Designing an antibody Fv against bovine STARD5

The target is StAR-related lipid transfer protein 5 (STARD5) from Bos taurus. The site spans its N-terminal helix and the neighbouring strands and loops.

Target sequence: MDLATAAQVSEAVAEKMLQYRRDKSGWKICREGNGVSVSWRPSVEFPGNLYKGEGIVNGTPEQVWDCVKPLAGTLRAQWDENVNSFEIIESLTDTLLFSRTTTPSAVMKLISPRDFVDLILVRTYEDGTISSNAANVEHPSCPPNPAYVRGFNHPCGCFCEPLPGEPNKTSLVTFFQTDLSGYLPQSVVDSFFPRSMAGFYANLEKAVKKFFG

Starting Fv: VH: QVQLQESGPGLVRPSQTLSLTCTVSGYSISSGYSWSWVRQPPGRGLEWIGYIYYSGSTTYNPSLKSRVTMLRDTSKNQFSLRLSSVTAADTAVYYCARLEVTMRGTVYFDYWGQGSLVTVSS VL: DIQMTQSPSSLSASVGDRVTITCRASQDISSYLNWYQQKPGKAPKLLIYRASSLQSGVPSRFSGSGSGTDFTFTISSLQPEDIATYYCQQSYSTPYTFGQGTKVEIK

The two are predicted to dock like this:
Amino acid sequence: MDLATAAQVSEAVAEKMLQYRRDKSGWKICREGNGVSVSWRPSVEFPGNLYKGEGIVNGTPEQVWDCVKPLAGTLRAQWDENVNSFEIIESLTDTLLFSRTTTPSAVMKLISPRDFVDLILVRTYEDGTISSNAANVEHPSCPPNPAYVRGFNHPCGCFCEPLPGEPNKTSLVTFFQTDLSGYLPQSVVDSFFPRSMAGFYANLEKAVKKFFG
Amino acid sequence: QVQLQESGPGLVRPSQTLSLTCTVSGYSISSGYSWSWVRQPPGRGLEWIGYIYYSGSTTYNPSLKSRVTMLRDTSKNQFSLRLSSVTAADTAVYYCARLEVTMRGTVYFDYWGQGSLVTVSS
Amino acid sequence: DIQMTQSPSSLSASVGDRVTITCRASQDISSYLNWYQQKPGKAPKLLIYRASSLQSGVPSRFSGSGSGTDFTFTISSLQPEDIATYYCQQSYSTPYTFGQGTKVEIK
């Protein structure tokens, strides 16, 4: 996929992500605590849920971004329990790339390892917010691998936002709508994502202190 | 209902500039999609010329890019093709078409104009 | 540029026959391939997108399959109204390119 095609696909994804970030209605809280809130609504992309995580992280926006960015030099795989590996398959620009992410088994091996092939766009905004915007694509260098169940990310990513007057704190808003594929009980899927999202914020807080504190 | 209609001269002399306009109804060309030109020489296959993105950026077929300019007039909901230094090889039916781009990487031409034959002849 | 090669260039078949058209890409394009129908004097019409997905309003006798470099378009039971030229088109990378076309006629 060339730059022109990927730019259009990724801009469509980024505009959808902005729509989710701006829409304040229709969300149902499913987990709340320790300064983190996880909410959901039905996805329009697939028969599953769109999840939103919201939390304040103790760190500068730059420090938090270095821990979560889906780019070269990210710290993400060093601390995120749900990321076994993150591989850049092809970079079209510094902020537009193809990646393959692998996940470990989860829920007492009920969820076997998955891999995900995504097109990723990073945007910056006038207020200093940085967003990641990702969705599933096919890539000739990443055919299905029998060691993994191929998952499918519908538009997902995060908004890493400065807090006015608080340079050492960051608002991080995350969106996930992931088809794990395969034969999984819906109750297992529905409990997994909120728990994992809450765990992500707790682990991110520790990671920021570890790498920058 | 989205509709596209080509307009412009049907005869252009060699070395001059071919100019065509596509008038779009049922959708604002500044609100989404890419707006494309595709041509078909008589009895031959289809050749993509280029598109203009709804934000105004353009992408052209490298084989033609030195001679192609695409513009839009959002107040009239129109986009245009200019092809300079034409020869007989540029004789074709010219279609305007909407390029759908989905978040899953799917790209296709979903709405087409009726086509306008442009003959390059002295 | 990615070249798209269709086969055959033309065919004749009887009403009710199964018709198969192939398309080969000069490089791996995953499943990013579309099929169009063009009747004489008309603009092309999208039938199949992303190798195998049927566009809304298209009869189920049309189907597509394949990935990588080799793709197949099938009409399961040819009807008189299916007389047209059929084009494959890759949408993997610009410039977007079309096959040379396959003309389908009734015997």
């Amino acid at each position: 996929m060339d730059l022109a095609t990927a730019a259009q696909v990724s801009e469509a994804v980024a505009e959808k992500m902005l729509q989710y970030r701006r829409d304040k209605s229709g969300w149902k809280i499913c987990r709340e605590g320790n300064g983190v809130s996880v909410s959901w609504r039905p996805s329009v992309e697939f028969p599953g849920n769109l999840y939103k995580g919201e939390g304040i992280v103790n760190g500068t926006p730059e420090q938090v971004w270095d821990c979560v960015k889906p780019l070269a030099g990210t710290l993400r795989a060093q601390w995120d329990e749900n990321v076994n590996s993150f591989e850049i398959i092809e970079s079209l620009t510094d902020t537009l790339l193809f990646s393959r992410t692998t996940t470990p088994s989860a829920v007492m091996k009920l969820i076997s390892p998955r891999d995900f092939v995504d097109l990723i766009l990073v945007r910056t905004y006038e207020d200093g917010t940085i967003s990641s915007n990702a969705a599933n694509v096919e890539h000739p260098s990443c055919p299905p691998n029998p060691a993994y169940v191929r998952g499918f990310n519908h538009p997902c990513g995060c908004f890493c936002e400065p807090l006015p007057g608080e340079p050492n704190k960051t608002s991080l808003v995350t969106f996930f709508q992931t088809d794990l594929s395969g034969y999984l009980p819906q109750s297992v899927v529905d409990s997994f994502f909120p728990r994992s999202m809450a765990g992500f914020y707790a682990n991110l807080e520790k990671a920021v202190k570890k790498f920058f504190g | 209902q989205v509709q596209l209609q080509e307009s412009g001269p049907g005869l252009v002399r060699p070395s001059q500039t071919l100019s065509l306009t596509c008038t779009v109804s049922g959708y604002s060309i500044s609100s989404g999609y890419s707006w494309s030109w595709v041509r078909q020489p008589p009895g031959r296959g289809l050749e993509w010329i280029g598109y203009i993105y709804y934000s105004g950026s353009t992408t052209y077929n490298p084989s033609l890019k030195s001679r192609v300019t695409m513009l839009r007039d959002t107040s009239k909901n129109q986009f245009s093709l200019r092809l300079s230094s034409v020869t007989a090889a540029d004789t074709a039916v010219y279609y305007c078409a909407r390029l759908e781009v989905t978040m899953r990487g799917t790209v296709y031409f979903d709405y087409w104009g009726q086509g306008s034959l442009v003959t390059v002849s002295s | 540029d990615i070249q798209m090669t269709q086969s055959p260039s033309s065919l004749s078949a009887s009403v009710g026959d199964r018709v198969t058209i192939t398309c080969r890409a000069s490089q791996d394009i995953s499943s990013y391939l579309n099929w169009y129908q063009q009747k004489p004097g008309k603009a092309p019409k999208l039938l199949i997108y992303r190798a195998s997905s049927l566009q809304s309003g298209v009869p189920s006798r049309f189907s597509g399959s394949g990935s990588g470099t080799d793709f197949t378009f099938t009409i399961s039971s040819l009807q008189p109204e299916d007389i047209a030229t059929y084009y494959c088109q890759q949408s993997y990378s610009t410039p977007y390119t079309f096959g040379q076309g396959t003309k389908v006629e009734i015997k």

All structures and outcomes here are computed, and none is measured. Numbering runs sequentially along each chain, not by an antibody scheme. Binder residues are marked VH or VL, and unmarked residues are the target's. Each mutant is built on the template, the best design so far.

1. Does VH Y54R/M103L with VL Q55E sacrifice binding strength? VH Y54 grazes E15, VH M103 rests against A12, V13, K16 and P155, and VL Q55 has no lasting contact. No, predicted strength improves, and this becomes the template. VH R54 forms a salt bridge with E15, VH L103 keeps the same partners, and VL E55 stays unengaged. Charge pairing is the likeliest cause, though it is not tested alone.

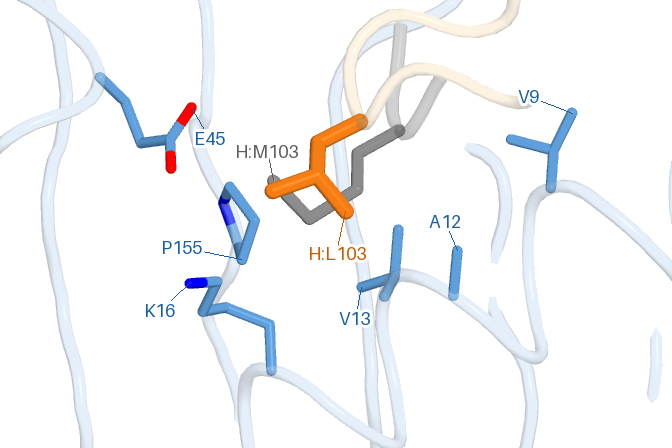
VH M103L, with the old side chain gray and the new one orange, beside target V9, A12, V13, K16, E45 and P155 in blue. Each close-up shows one of several predicted models, with close polar atoms joined by dashes; the description keeps to bonds found in a majority of the models.

2. Does VH T59K with VL D28L/Y32M make the binder stickier? VH T59 brushes A4, VL D28 lies against P140, and VL Y32 contacts M1 and E138, hydrogen-bonding to the latter's backbone. No, it is predicted to be far less sticky, and the template stands. No reliable pose emerges, so the new contacts are unknown. Losing the tyrosine's ring and hydroxyl is a plausible cause, but either other mutation could contribute.

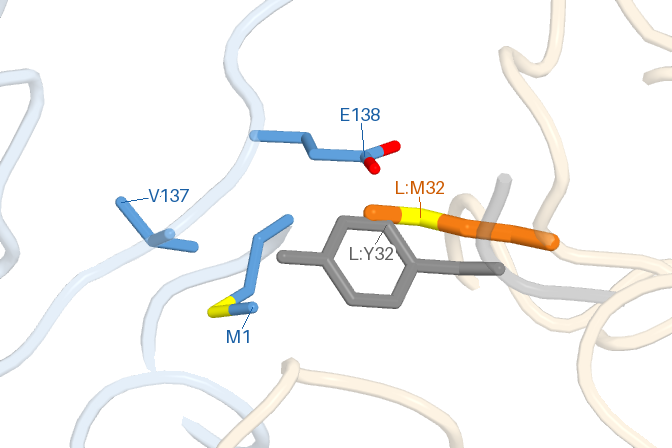
VL Y32M beside target M1, V137 and E138.

3. Say we introduce VH R54Y/R104F with VL E55Q: gain, loss or no real change? VH R54 pairs with E15, VH R104 just reaches N136, and VL E55 has no partner. A slight predicted loss, so the template stays. VH Y54 only grazes E15, and VH F104 skims N136 and V137. A new salt bridge from VL R50 to E138 may partly offset the one lost.

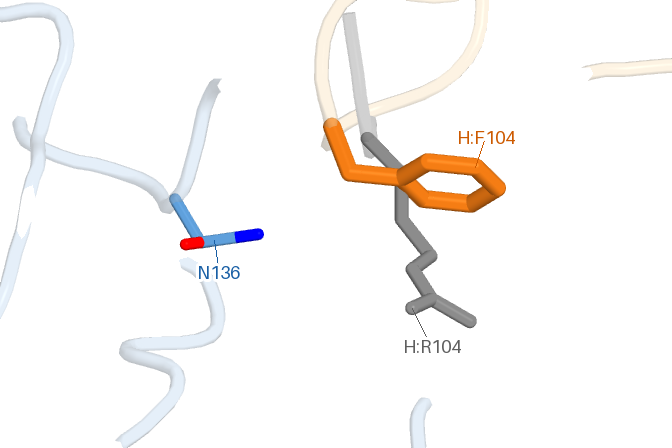
VH R104F beside target N136.

4. Does VH R54Y with VL R50Y/E55Q cost binding strength? In the template, VH R54 bridges to E15, while neither VL residue holds a steady contact. Yes, predicted strength falls, and the mutant is dropped. VL Y50 leans on E138, but VH Y54 loses hold of E15. A ring against one glutamate apparently cannot replace a salt bridge to another.

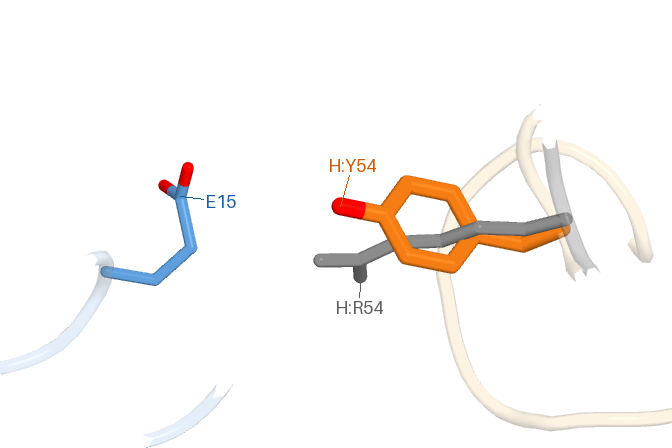
VH R54Y beside target E15.

5. Does VH R54Y with VL E55Q/Y96W make the binder stickier? VH R54 pairs with E15, VL E55 is unengaged, and VL Y96 hydrogen-bonds to T5. No, it is modelled as far less sticky, and the template holds. VL W96 both bonds to and presses on T5, but the E15 bridge is gone and the pose shifts. The same two reversions accompany smaller losses in mutants 3 and 4, suggesting that the bulky indole fits poorly.

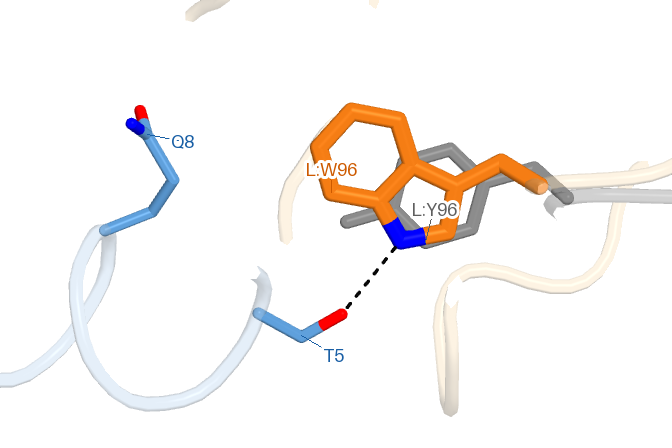
VL Y96W beside target T5 and Q8.

6. Suppose we make VH R54Y/S55R/L99F/R104Y: gain, loss or little change? VH R54 bridges to E15, VH S55 has no partner, VH L99 grazes Q8, and VH R104 grazes N136. A slight computed gain, giving a new template. VH R55 takes over the E15 bridge, though near the like-charged R123, while VH Y54 and VH F99 make only glancing contacts. VH Y104 nestles against A135, N136, F152, H154 and P155 and hydrogen-bonds to H154, and VL R50 pairs with E138. Phenylalanine made no such fit in mutant 3, so the hydroxyl may help seat the ring.

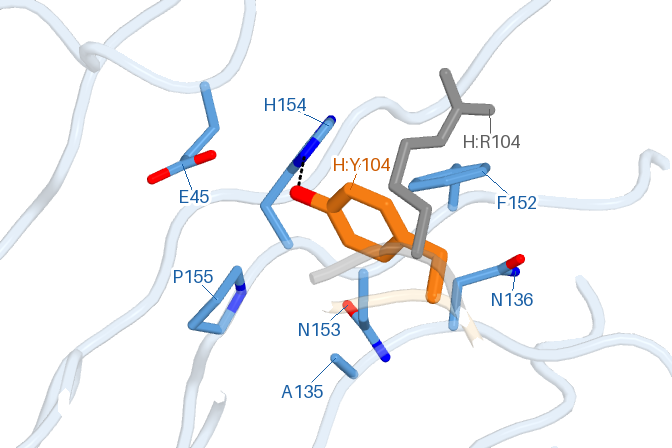
VH R104Y among target A135, N136, F152, H154 and P155.

7. Does VH F99L/E100T with VL S30N sacrifice strength? VH F99 brushes Q8, VH E100 has no stable contact, and VL S30 sits against E138. No, predicted strength is preserved, and the template is unchanged. VL N30 reaches H139 and P140 as well as E138, while neither new VH residue engages. The wider contact seems to add little, unless the other mutations cancel it.

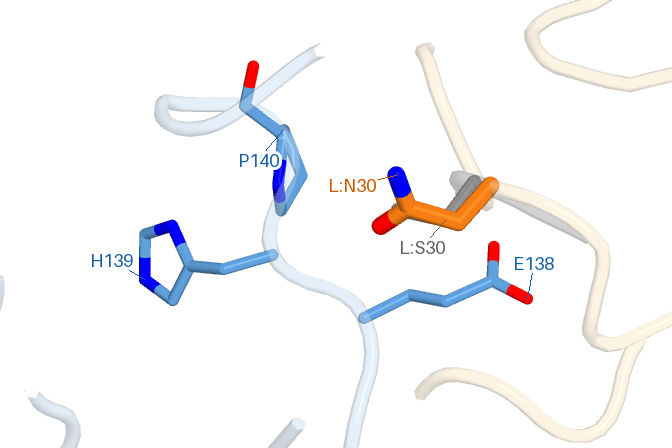
VL S30N beside target E138, H139 and P140.

8. Does VH F99L/E100R with VL R24Q/S91T make the binder stickier? Of the old residues, only VH F99 reaches the target, lightly at Q8. Yes, it is predicted to be stickier and becomes the template. VL T91 just touches T5, and the other three have no steady partner. These contacts do not explain the gain.

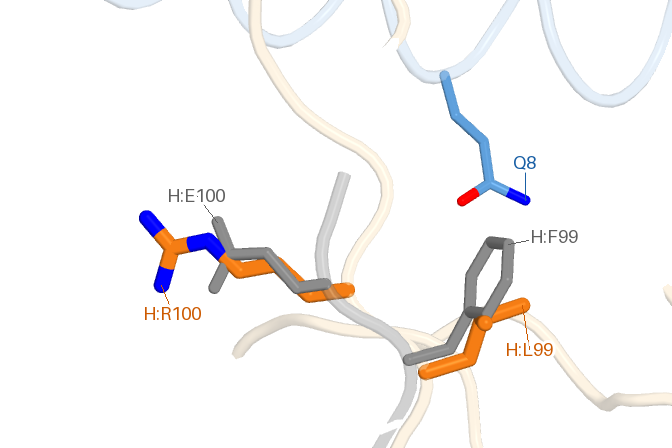
VH F99L/E100R near target Q8.

9. Say we engineer VH R100T/L103Y with VL Q24R: gain, loss or neither? VH L103 lies against A12, V13, K16 and P155, and the other two are unengaged. No real change is predicted, so the template stays. VH Y103 keeps those partners and adds E45, while the others remain free. This patch appears to accept a ring without rewarding it.

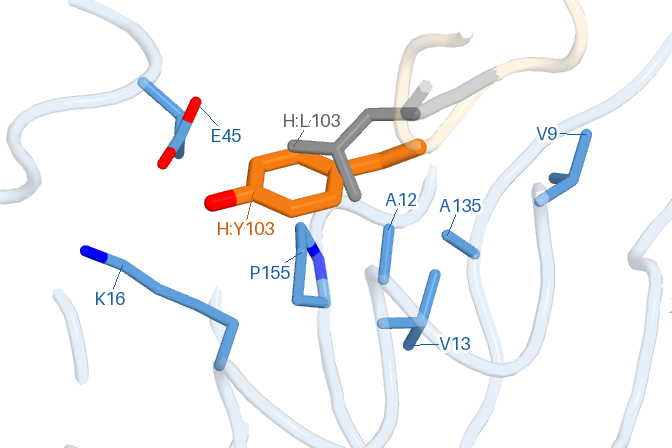
VH L103Y among target A12, V13, K16, E45 and P155.

10. Does VH R100T alone give up strength? The arginine has no lasting target contact. No, computed strength holds, and the template is kept. Threonine is equally unengaged. Elsewhere, VL Y92 gains a backbone-to-backbone hydrogen bond with M1, while VH L103 loses P155 and VL Y32 loses M1. The positive charge looks dispensable.

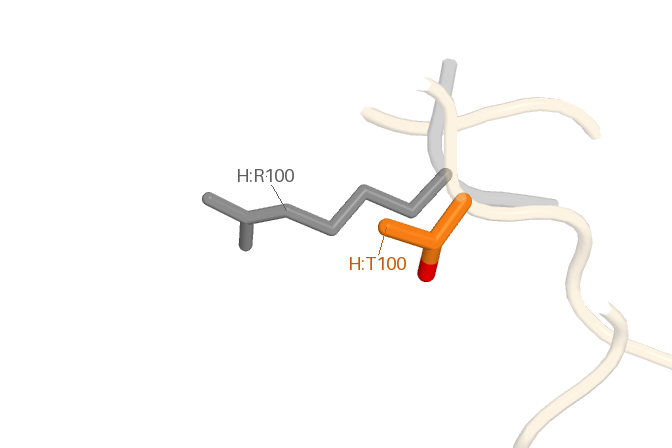
VH R100T, with no target residue close enough to draw.

11. Does VH L103M make the binder stickier? The leucine touches A12, V13, K16 and P155. No, it is modelled as about equally sticky, and the template remains. Methionine keeps K16 and P155, and VL S93 gains a hydrogen bond to D2. These small shifts may balance.

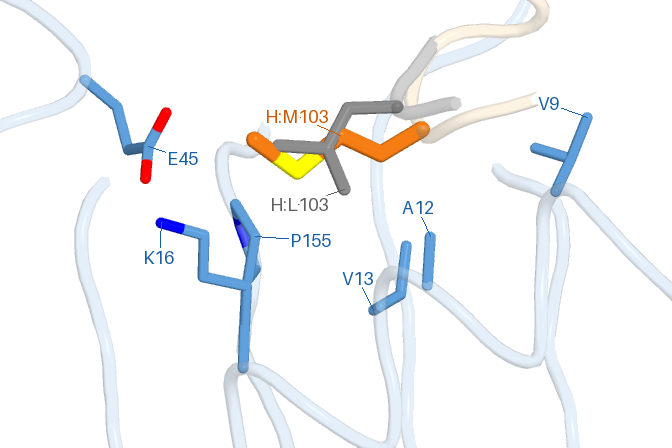
VH L103M beside target A12, V13, K16 and P155.

12. Suppose we make VH R100Q/L103F with VL Q24R: gain, loss or no real change? Only VH L103 holds the target, at A12, V13, K16 and P155. No real change in predicted binding, and none to the template. VH F103 adds E45, as tyrosine did, and the other two stay unengaged. Extra bulk again seems to buy nothing.

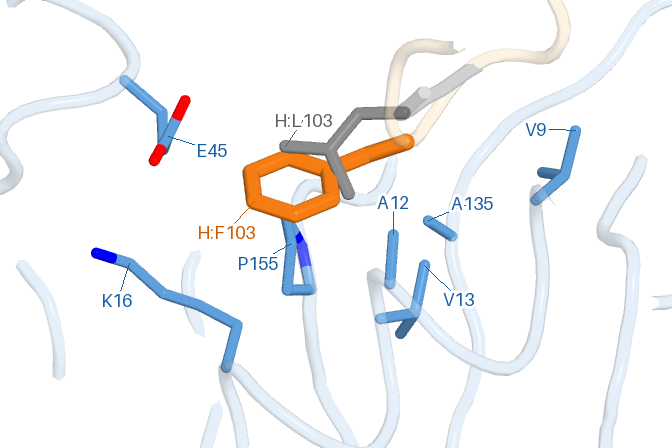
VH L103F among target A12, V13, K16, E45 and P155.

13. Does VH L103M with VL Q24R sacrifice strength? VH L103 covers A12, V13, K16 and P155, while VL Q24 has no partner. No, predicted strength is preserved, and the template stands. Methionine covers the same patch and VL R24 stays free, consistent with an even exchange of nonpolar side chains.

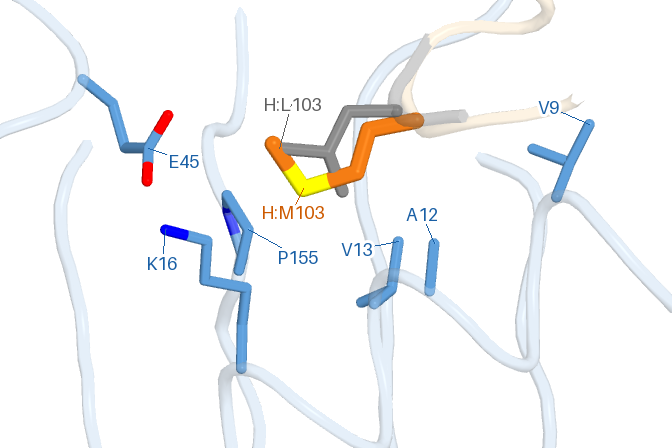
VH L103M near target A12, V13, K16 and P155.

14. Does VH R100T/L103M make the binder stickier? VH R100 is unengaged, and VH L103 meets A12, V13, K16 and P155. Yes, it is predicted to be slightly stickier and becomes the template. Neither position changes partners, and neither mutation helped alone, so the contacts leave this small gain unexplained.

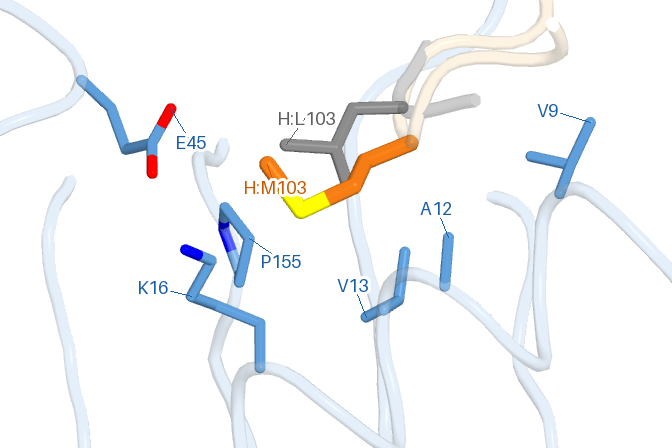
VH L103M with target A12, V13, K16 and P155.

15. Say we introduce VH M103Y: gain, loss or no real change? The methionine rests on A12, V13, K16 and P155. No real change is computed, and the template stays. Tyrosine again adds E45, and this single mutation suggests that the added contact brings no net benefit.

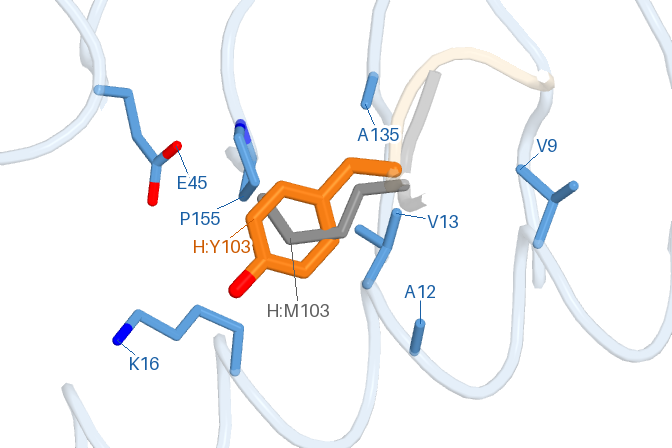
VH M103Y among target A12, V13, K16, E45 and P155.

The best design is mutant 14, which differs from the start by VH S55R/E100T/R104Y and VL R24Q/Q55E/S91T. It is predicted to bind far better than the start, with a confidently modelled interface.

Final Fv: VH: QVQLQESGPGLVRPSQTLSLTCTVSGYSISSGYSWSWVRQPPGRGLEWIGYIYYRGSTTYNPSLKSRVTMLRDTSKNQFSLRLSSVTAADTAVYYCARLTVTMYGTVYFDYWGQGSLVTVSS VL: DIQMTQSPSSLSASVGDRVTITCQASQDISSYLNWYQQKPGKAPKLLIYRASSLESGVPSRFSGSGSGTDFTFTISSLQPEDIATYYCQQTYSTPYTFGQGTKVEIK

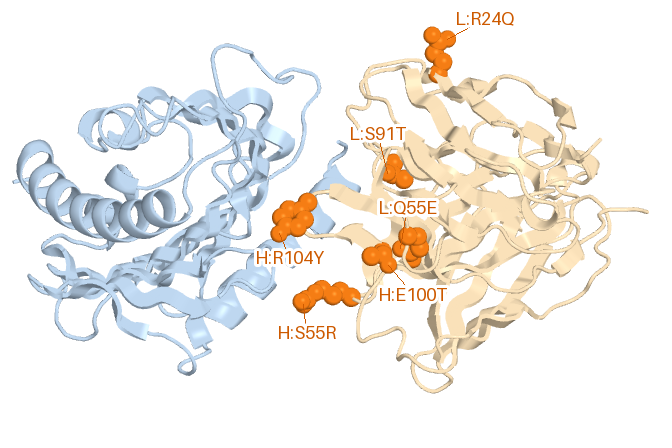
The final complex, with the target pale blue, the binder pale orange and side chains that differ from the start as orange spheres.

The predictions favor an arginine in CDR-H2 facing the helix's acidic residues. VH R54 reaches E15, and VH R55 pairs with both E11 and E15 in the final design. They also favor tyrosine at VH 104, against F152 and H154, although neither feature is tested alone. VH 103 accepts methionine, leucine, phenylalanine or tyrosine about equally. VL T91 may help, since its companion mutations look nearly neutral in other mutants, but that is an inference.

The rest of the modelled interface relies largely on tyrosines and small polar side chains. VH S34, VH Y51 and VH Y53 surround Q8 together with VH V101. VL S31, VL Y32 and the charged VL R50 hold E138, while VL Y92, VL T94 and VL Y96 bond to M1, D2 and T5 respectively. The predictions argue against giving up the E15 salt bridge, enlarging VL Y96 to tryptophan, or combining VH T59K with VL D28L/Y32M.